# Fitting a nanobody to a helical patch on an anti-sigma factor antagonist

The site on this Actinoplanes anti-sigma factor antagonist poses a problem of mixed chemistry. Its helices set greasy side chains among serines, a threonine and a histidine, with charged residues nearby. A binder has to cover the nonpolar surface while finding partners for the polar groups it buries. All structures and binding effects described here are inferred by computation, and none has been observed.

Target sequence: MRITTRHDDDATRLVLAGDLDMATTAVLDDSVTAVLTTTRPRRLVIDAEGLAFCDSSGIHALMRARDRAQRQGTSFVVANPVGIARRTLEITGLLDVLTTATPPAES

Starting nanobody sequence: EVQLVESGGGVVQPGGSLRLSCVASRIIDDDSMFAWYRQTPGNQRDWLATIVTETSIYYADSVKGRFTVSRDNAKNTVYLQMNSLRPEDTALYYCRDFDYGYWGQGTLVTVSS

A model of the two together, with the target as the first chain:
């Protein structure tokens, strides 16, 4: 799992590449922690176009990221899930939850 | 070897209630992810609800407000409380353990007058 971080005006985009599973969820958790504690953007976007695989551990990590962002008032969305990872999100019923942007808090 | 056993299905009148149980043959905890589905003959399984954690539970629009998922880790059991049942809720109901990818054999719910 590699994560590339991109910043723009009020958003931070974490670009995922590879597998999100029990062996790699800490990489995502640490990146989300850094974004939410240091950058503190209005929006956090998890770009999943390069996400090749996601299991239940990966889904937990995405849901943790969403919950943490919401508690802090940061808008959260997963963008561009494709292939097997998208199908996993579909069968769990969580695709719409993760791909619908949460509202940001007003500042 | 590792199995899920659904139970609690039966025949009920419209407007009635049932509680389904899904007993896992493994120890479950607050991070164990389970989901409920239903299936009518000739159709694919429809997603109903997913419990991600004890405080993160998500529902399909068709059942939101009528169905409630809960979990009792001491009994290795996930529940589906079904209220205000309608004839279109008639189906074979399944649970799935997402940590191990297992399905149960299903429990039949029939809603008819």
């Amino acid at each position: 799992m590699r994560i590339t971080t991109r910043h723009d005006d009020d958003a931070t985009r974490l670009v995922l590449a590879g597998d999100l599973d029990m062996a790699t969820t800490a990489v995502l958790d640490d990146s989300v922690t850094a974004v939410l504690t240091t950058t503190r953007p209005r929006r956090l976007v998890i770009d999943a176009e390069g996400l090749a695989f996601c299991d239940s551990s990966g889904i937990h990590a995405l849901m943790r990221a969403r919950d943490r962002a919401q508690r802090q008032g940061t808008s959260f969305v997963v963008a561009n899930p494709v292939g097997i990872a998208r199908r996993t999100l579909e069968i769990t019923g969580l695709l719409d939850v993760l791909t619908t942007a949460t509202p940001p808090a007003e500042s | 070897e590792v199995q899920l056993v659904e139970s609690g299905g039966g025949v009920v009148q419209p407007g009635g209630s049932l509680r389904l149980s899904c007993v896992a043959s493994r120890i479950i905890d607050d991070d164990s992810m389970f989901a409920w589905y239903r299936q009518t003959p000739g159709n694919q399984r429809d997603w109903l609800a997913t419990i991600v954690t004890e405080t993160s539970i998500y529902y399909a629009d068709s059942v939101k407000g009528r169905f409630t998922v809960s979990r009792d880790n001491a009994k290795n059991t996930v529940y589906l409380q079904m209220n205000s049942l309608r004839p279109e809720d008639t189906a074979l109901y399944y649970c799935r353990d997402f940590d191990y990818g297992y399905w149960g054999q299903g429990t039949l719910v029939t809603v008819s007058s």

Numbering runs sequentially along each chain rather than following an antibody scheme. Substitutions are always in the binder, and target residues are identified as such.

Initially, the binder's CDR1 reaches target Ser56, Ile59 and His60, while CDR2 covers target Met63, Leu94 and Val97. Framework Tyr37 and Trp47, with Thr50 of CDR2, hydrogen-bond to the target backbone at Ile91 and Thr92. CDR3 meets target Ser56, Ile91 and Thr92. Each variant is built on, and compared with, the best design so far, called the working design.

## Aspartate 31 to serine, tyrosine 58 to leucine, phenylalanine 98 to tyrosine

On this prediction, these substitutions would make binding much weaker. Originally, Asp31 makes a backbone hydrogen bond with target His60, Tyr58 covers target Met63, Leu94 and Val97, and Phe98 rests on target Ile91 and Thr92. The variant has no reliable placement, so the loss cannot be traced to any one change.

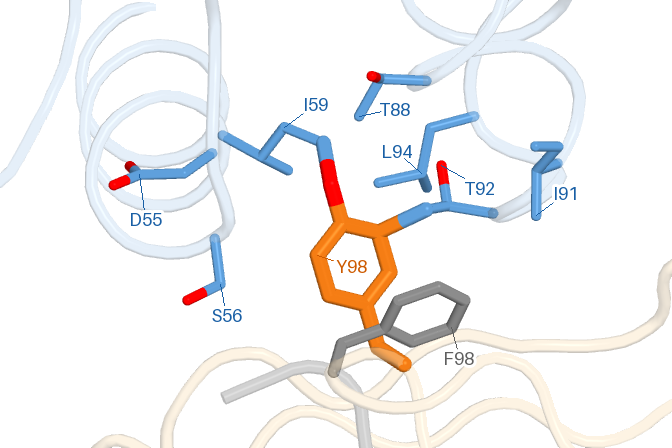
Phenylalanine 98 to tyrosine near target Ile91 and Thr92, with the old side chain gray, the new one orange and target residues blue. Dashes in these pictures mark polar contacts in a single prediction; the discussion ignores those that don't recur across predictions.

## Phenylalanine 98 to isoleucine

As far as predicted binding goes, this CDR3 substitution is beneficial. Ile98 keeps the contact with target Thr92 but gives up target Ile91, while binder Met33 shifts from target Ser56 to His60. A compact, branched side chain may fit here more comfortably than a ring. Ile98 enters the working design.

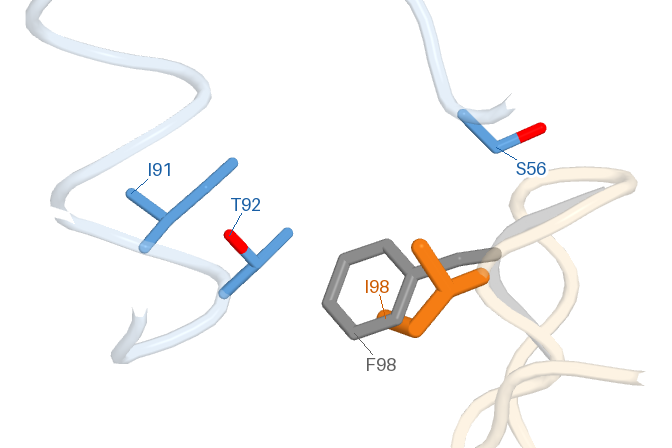
Phenylalanine 98 to isoleucine, with target Ser56, Ile91 and Thr92.

## Methionine 33 to isoleucine

With isoleucine at this CDR1 position, the binder is expected to bind about the same. Ile33 adds target Ser56 to methionine's contacts with target Ile59 and His60, and binder Ile98 and Asp99 also engage that serine. However, binder Val52 loses target Met63, so gains and losses may cancel. Met33 stays.

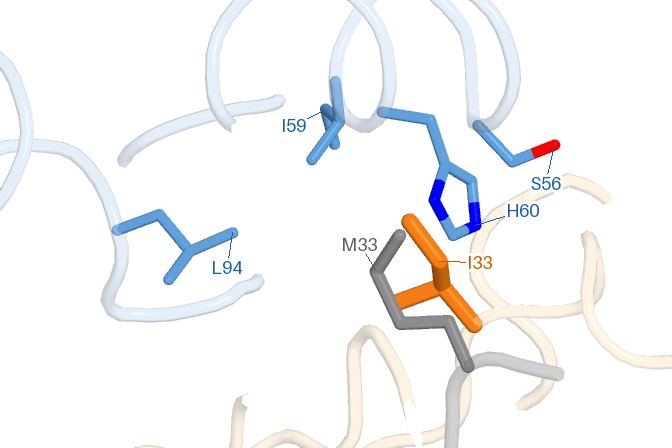
Methionine 33 to isoleucine, with target Ser56, Ile59 and His60.

## Methionine 33 to isoleucine, threonine 50 to arginine, aspartate 99 to arginine

This combination is worth a look, because it severely impairs predicted binding. No dependable complex emerges. Ile33 is tolerated alone, which points toward the arginines. Thr50 bonds to the backbone of target Thr92 and touches target Leu94, a setting probably too tight for a long cation. Asp99 only grazes target Ser56 and His60, but its replacement may also contribute.

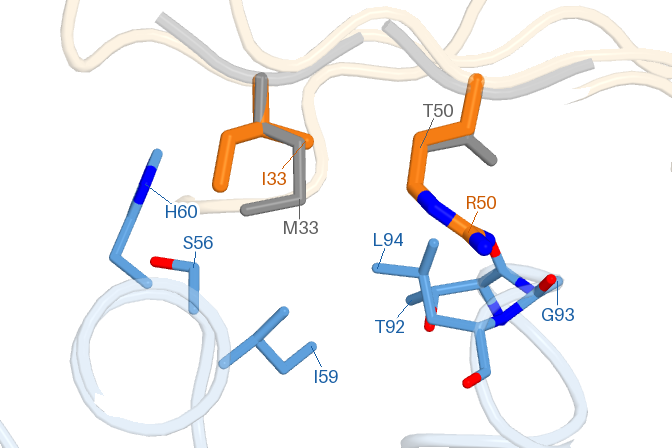
Threonine 50 to arginine and methionine 33 to isoleucine, laid onto the earlier pose near target Ile59, His60, Thr92 and Leu94.

## Serine 56 to glutamate, aspartate 99 to glutamine

On this prediction, the pair would weaken binding greatly. The binder's own Ser56, in CDR2, has no lasting target contact, and Asp99 lies only lightly against target Ser56 and His60. The variant cannot be placed with confidence, and those sparse contacts do not explain why.

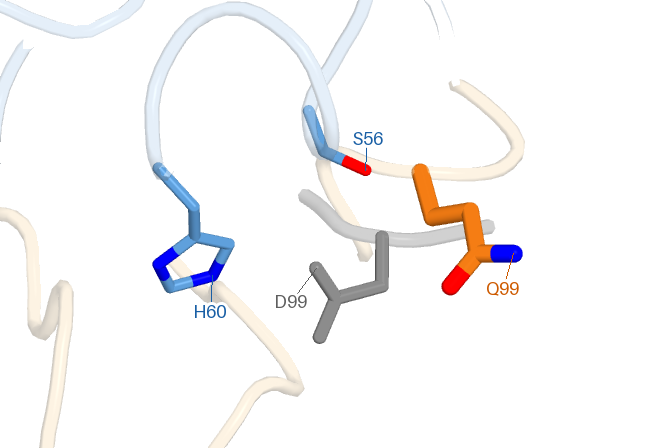
Aspartate 99 to glutamine, with target Ser56 and His60.

## Valine 52 to threonine, tyrosine 58 to asparagine

For computed binding, these CDR2 substitutions are strongly detrimental. Both positions let go of target Met63, position 58 also loses target Leu94, and binder Trp47 loses its hydrogen bond to target Thr92. Thr52 retains only target Leu94, and Asn58 only target Val97. Small polar side chains probably make a poor cover for this hydrophobic patch.

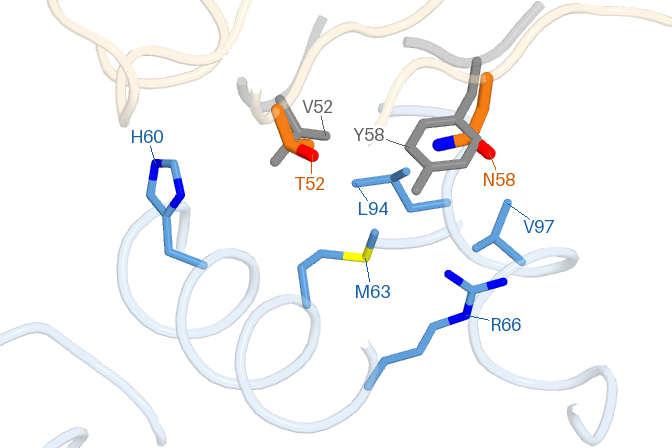
Tyrosine 58 to asparagine and valine 52 to threonine, with target Met63, Leu94 and Val97.

## Threonine 50 to lysine, valine 52 to tyrosine

With these substitutions in place, the modelled binder plausibly binds far worse. It finds no convincing orientation. Lysine removes the hydroxyl that bonds to target Thr92, while tyrosine puts a large ring where valine fits against target Met63 and Leu94. Crowding or a buried charge could be responsible.

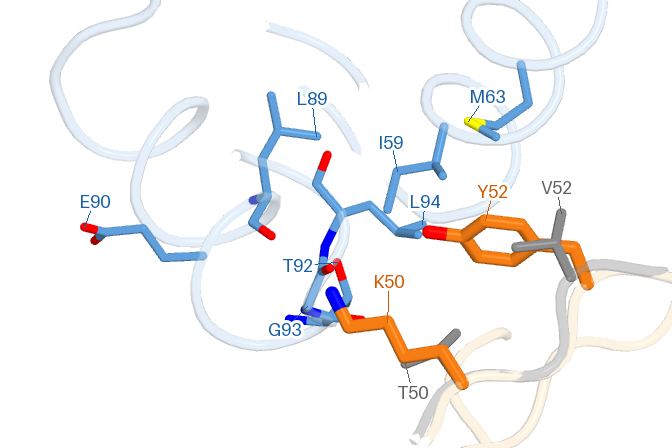
Valine 52 to tyrosine and threonine 50 to lysine, laid onto the earlier pose near target Met63, Thr92 and Leu94.

## Threonine 50 to alanine, serine 56 to arginine

This pair deserves attention, because it sharply reduces predicted binding. The binder's placement is again uncertain. Alanine is too small to crowd anything, but it cannot supply threonine's side-chain hydrogen bond to target Thr92. Arg56 adds charge at a binder position previously out of steady contact, and its effect cannot be separated.

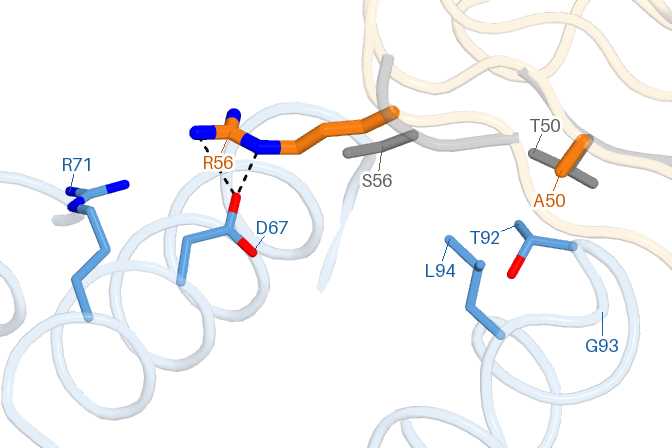
Serine 56 to arginine and threonine 50 to alanine, with target Asp67, Arg71, Thr92 and Leu94.

## Threonine 50 to leucine, tyrosine 58 to tryptophan, isoleucine 98 to leucine

On this prediction, the trio would make binding far weaker. No trustworthy pose results. Position 50 loses its hydroxyl, position 58 brings a larger ring to target Met63, Leu94 and Val97, and position 98 changes its branching beside target Thr92. Hydrophobicity alone is apparently insufficient.

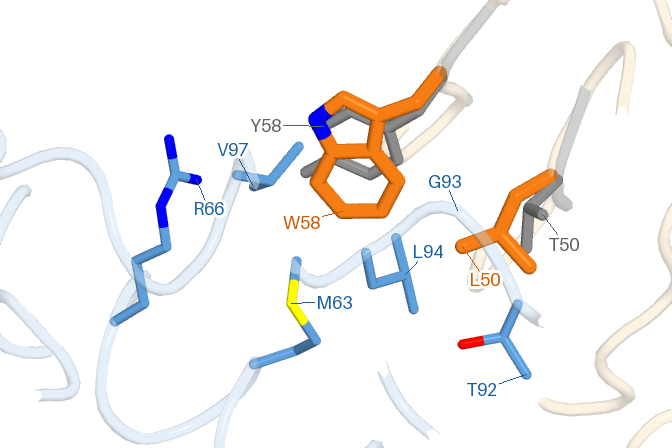
Tyrosine 58 to tryptophan and threonine 50 to leucine, laid onto the earlier pose near target Met63, Thr92, Leu94 and Val97.

## Arginine 96 to histidine, isoleucine 98 to serine

As far as modelled binding goes, these CDR3 substitutions are detrimental. His96 settles against target Ile91, which arginine only brushes, and Ser98 still touches target Thr92. Other contacts rearrange: binder Trp103 gains target Ile91, but Trp47 loses both its packing and its hydrogen bond with target Thr92. The new contacts seem not to compensate.

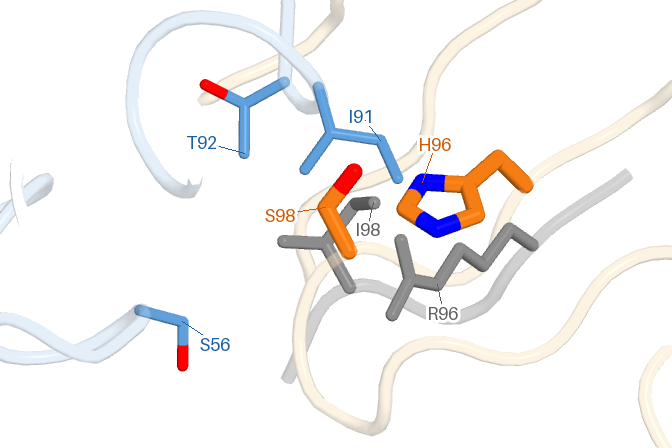
Isoleucine 98 to serine and arginine 96 to histidine, with target Ser56, Ile91 and Thr92.

## Aspartate 31 to methionine, methionine 33 to isoleucine, valine 52 to isoleucine

With these three in place, the binder is predicted to bind better. Met31 keeps the backbone hydrogen bond to target His60 and adds packing on target Ser57 and His60. Ile33 gains target Ser56, and Ile52 reaches target His60 while holding Met63 and Leu94. Binder Asp99 bonds to the backbone of target Ser56, though it now approaches the like-charged target Asp55.

Fuller nonpolar coverage around the histidine may explain the gain, but no single substitution can claim it. All three join the working design.

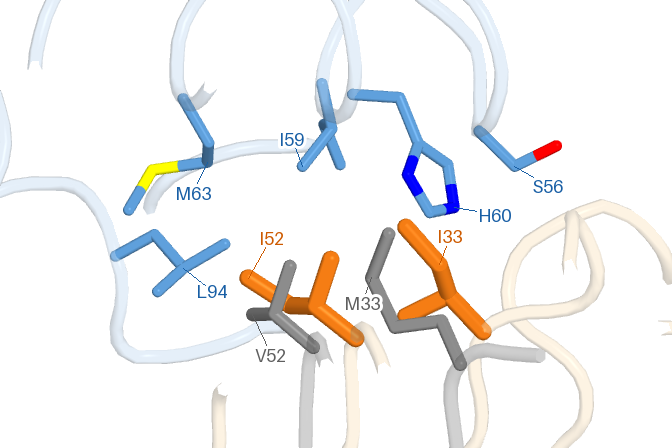
Methionine 33 to isoleucine and valine 52 to isoleucine, with target Ser56, Ile59, His60, Met63 and Leu94.

## Arginine 96 to asparagine

This substitution is instructive, because it hardly moves predicted binding. Arg96 only skims target Ile91, and Asn96 makes no persistent contact, suggesting that the arginine contributes little. The working design keeps Arg96.

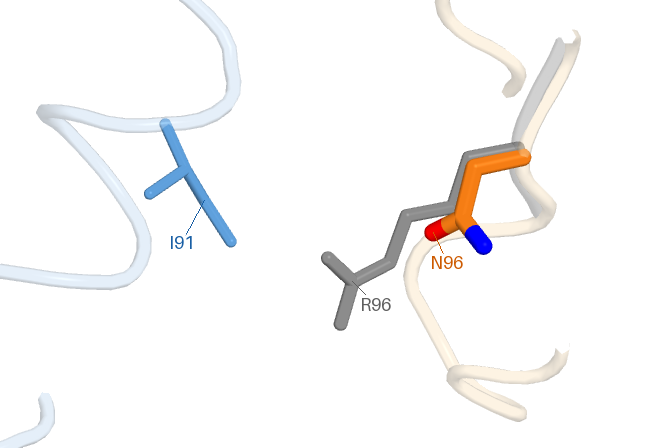
Arginine 96 to asparagine, with target Ile91.

## Isoleucine 33 to leucine

On this prediction, leucine would make binding weaker. Both isomers touch target Ser56, Ile59 and His60, so the contacts do not explain the difference. Since methionine and isoleucine perform alike earlier, leucine's particular shape may fit less well.

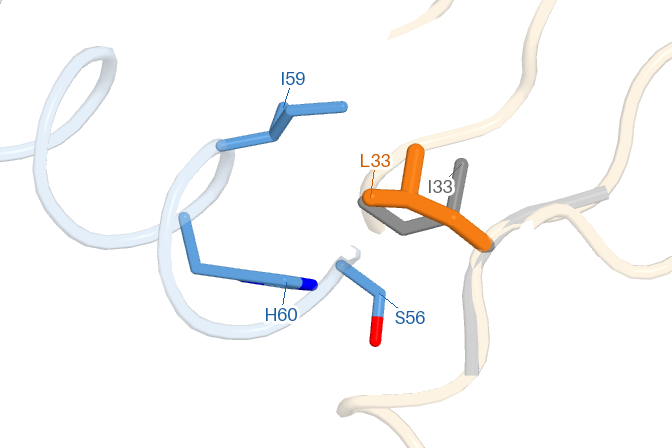
Isoleucine 33 to leucine, with target Ser56, Ile59 and His60.

## Threonine 50 to valine, isoleucine 98 to valine

In terms of computed binding, the two valines are highly detrimental. Val50 touches target Thr92 and Leu94 but loses the hydrogen bond to the Thr92 backbone, while Val98 still meets target Thr92. Valine is nearly threonine's shape, so the missing hydroxyl is a likely cause, although shortening residue 98 may contribute.

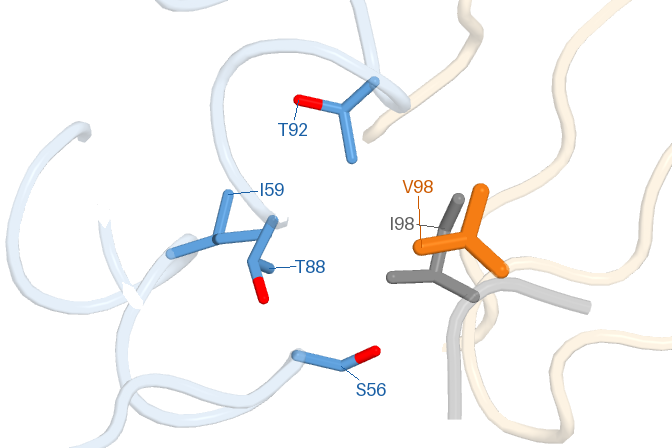
Isoleucine 98 to valine, with target Ser56, Ile59, Thr88 and Thr92.

## Methionine 31 to histidine

With histidine here, the modelled binder plausibly binds about the same. Methionine's packing on target Ser57 and His60 disappears, as does binder Ile52's contact with that histidine. The backbone hydrogen bond to target His60 survives and may matter more than the side chain. Met31 stays.

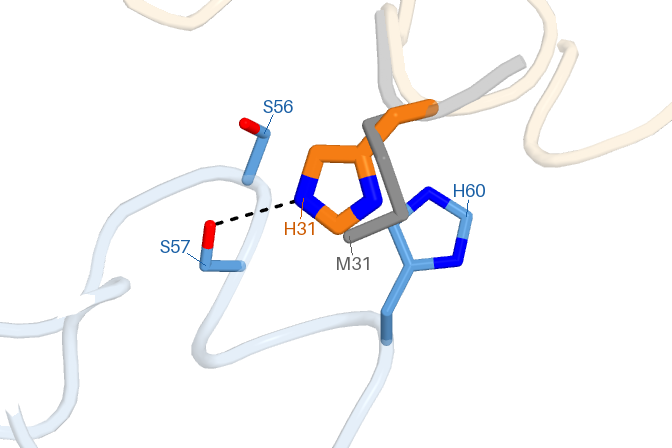
Methionine 31 to histidine, with target Ser56, Ser57 and His60.

## Isoleucine 33 to proline

Proline is worth a look, because it badly impairs predicted binding. Ile33 lies against target Ser56, Ile59 and His60, whereas this variant has no well-defined position. Proline restricts the backbone and lacks an amide hydrogen, so it may distort CDR1.

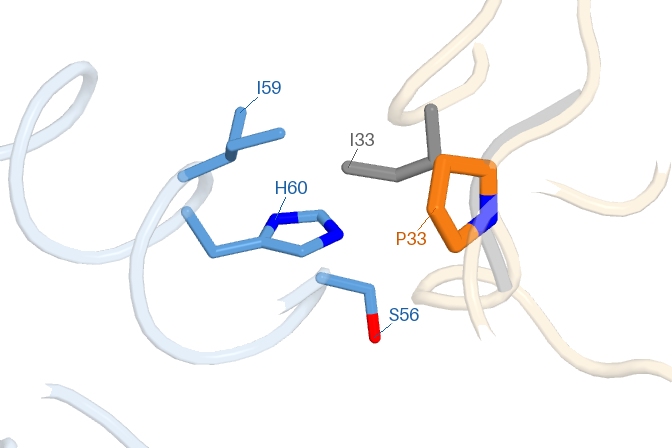
Isoleucine 33 to proline, laid onto the earlier pose near target Ser56, Ile59 and His60.

## Isoleucine 98 to serine

On this prediction, serine alone would make binding much weaker. The hydrocarbon lying against target Thr92 is removed, and the complex becomes uncertain. Together with the earlier Ser98 variant, this suggests that the position needs nonpolar bulk.

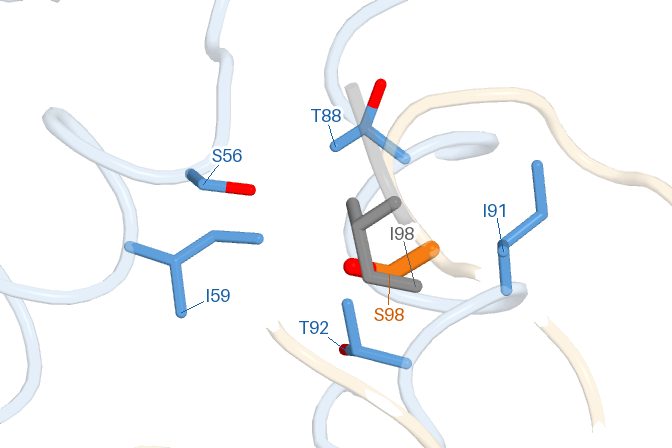
Isoleucine 98 to serine, with target Ser56, Ile59, Ile91 and Thr92.

## Aspartate 29 to phenylalanine, glycine 101 to isoleucine

As far as predicted binding goes, this pair is beneficial. Neither position, in CDR1 and CDR3 respectively, steadily touches the target before or after, so contacts offer no explanation. An indirect effect on loop shape is possible. Both substitutions are carried forward.

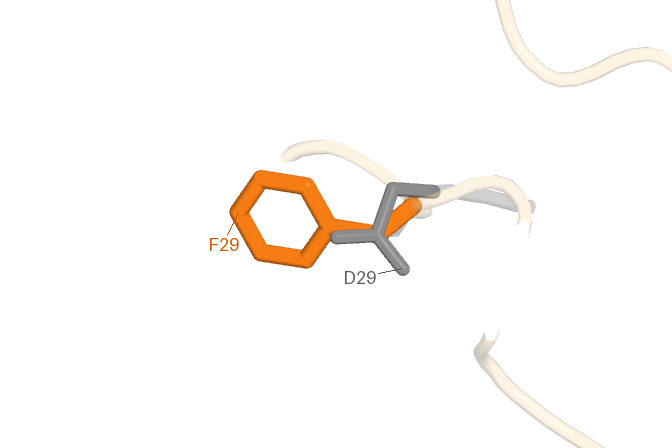
Aspartate 29 to phenylalanine, with no target residue close enough to draw.

## What this target wants from a binder

The last variant is the best overall, with a confidently modelled interface and predicted binding far better than at the start. It carries Phe29, Met31, Ile33, Ile52, Ile98 and Ile101.

Final sequence: EVQLVESGGGVVQPGGSLRLSCVASRIIFDMSIFAWYRQTPGNQRDWLATIITETSIYYADSVKGRFTVSRDNAKNTVYLQMNSLRPEDTALYYCRDIDYIYWGQGTLVTVSS

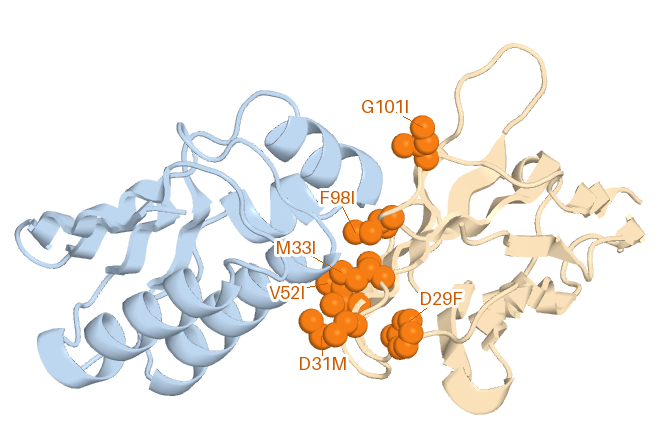
The whole final complex, with the target pale blue, the binder pale orange and side chains that differ from the start as orange spheres.

The predictions favor preserving the hydrogen bonds from binder Tyr37, Trp47 and Thr50 to the target backbone at Ile91 and Thr92. The two framework residues are never varied. Every variant replacing Thr50 fares far worse, though each carries other substitutions too.

Around these bonds, the predictions favor well-fitted nonpolar side chains: isoleucine or methionine at 33 against target Ile59 and His60, isoleucine at 98 against target Ser56 and Thr92, and Ile52 with Tyr58 over the hydrophobic patch around target Met63 and Leu94. Position 31 accepts methionine or histidine, bonding to target His60 through the backbone. Asp99 bonds to target Ser56 and is worth retaining despite nearby target Asp55. Phe29 and Ile101 help as a pair, for reasons unknown.

The predictions disfavor leucine or proline at 33 and serine at 98. Less certainly, because the evidence comes from combinations, they also argue against losing the hydroxyl at 50, small polar residues at 52 and 58, and larger rings at those two positions.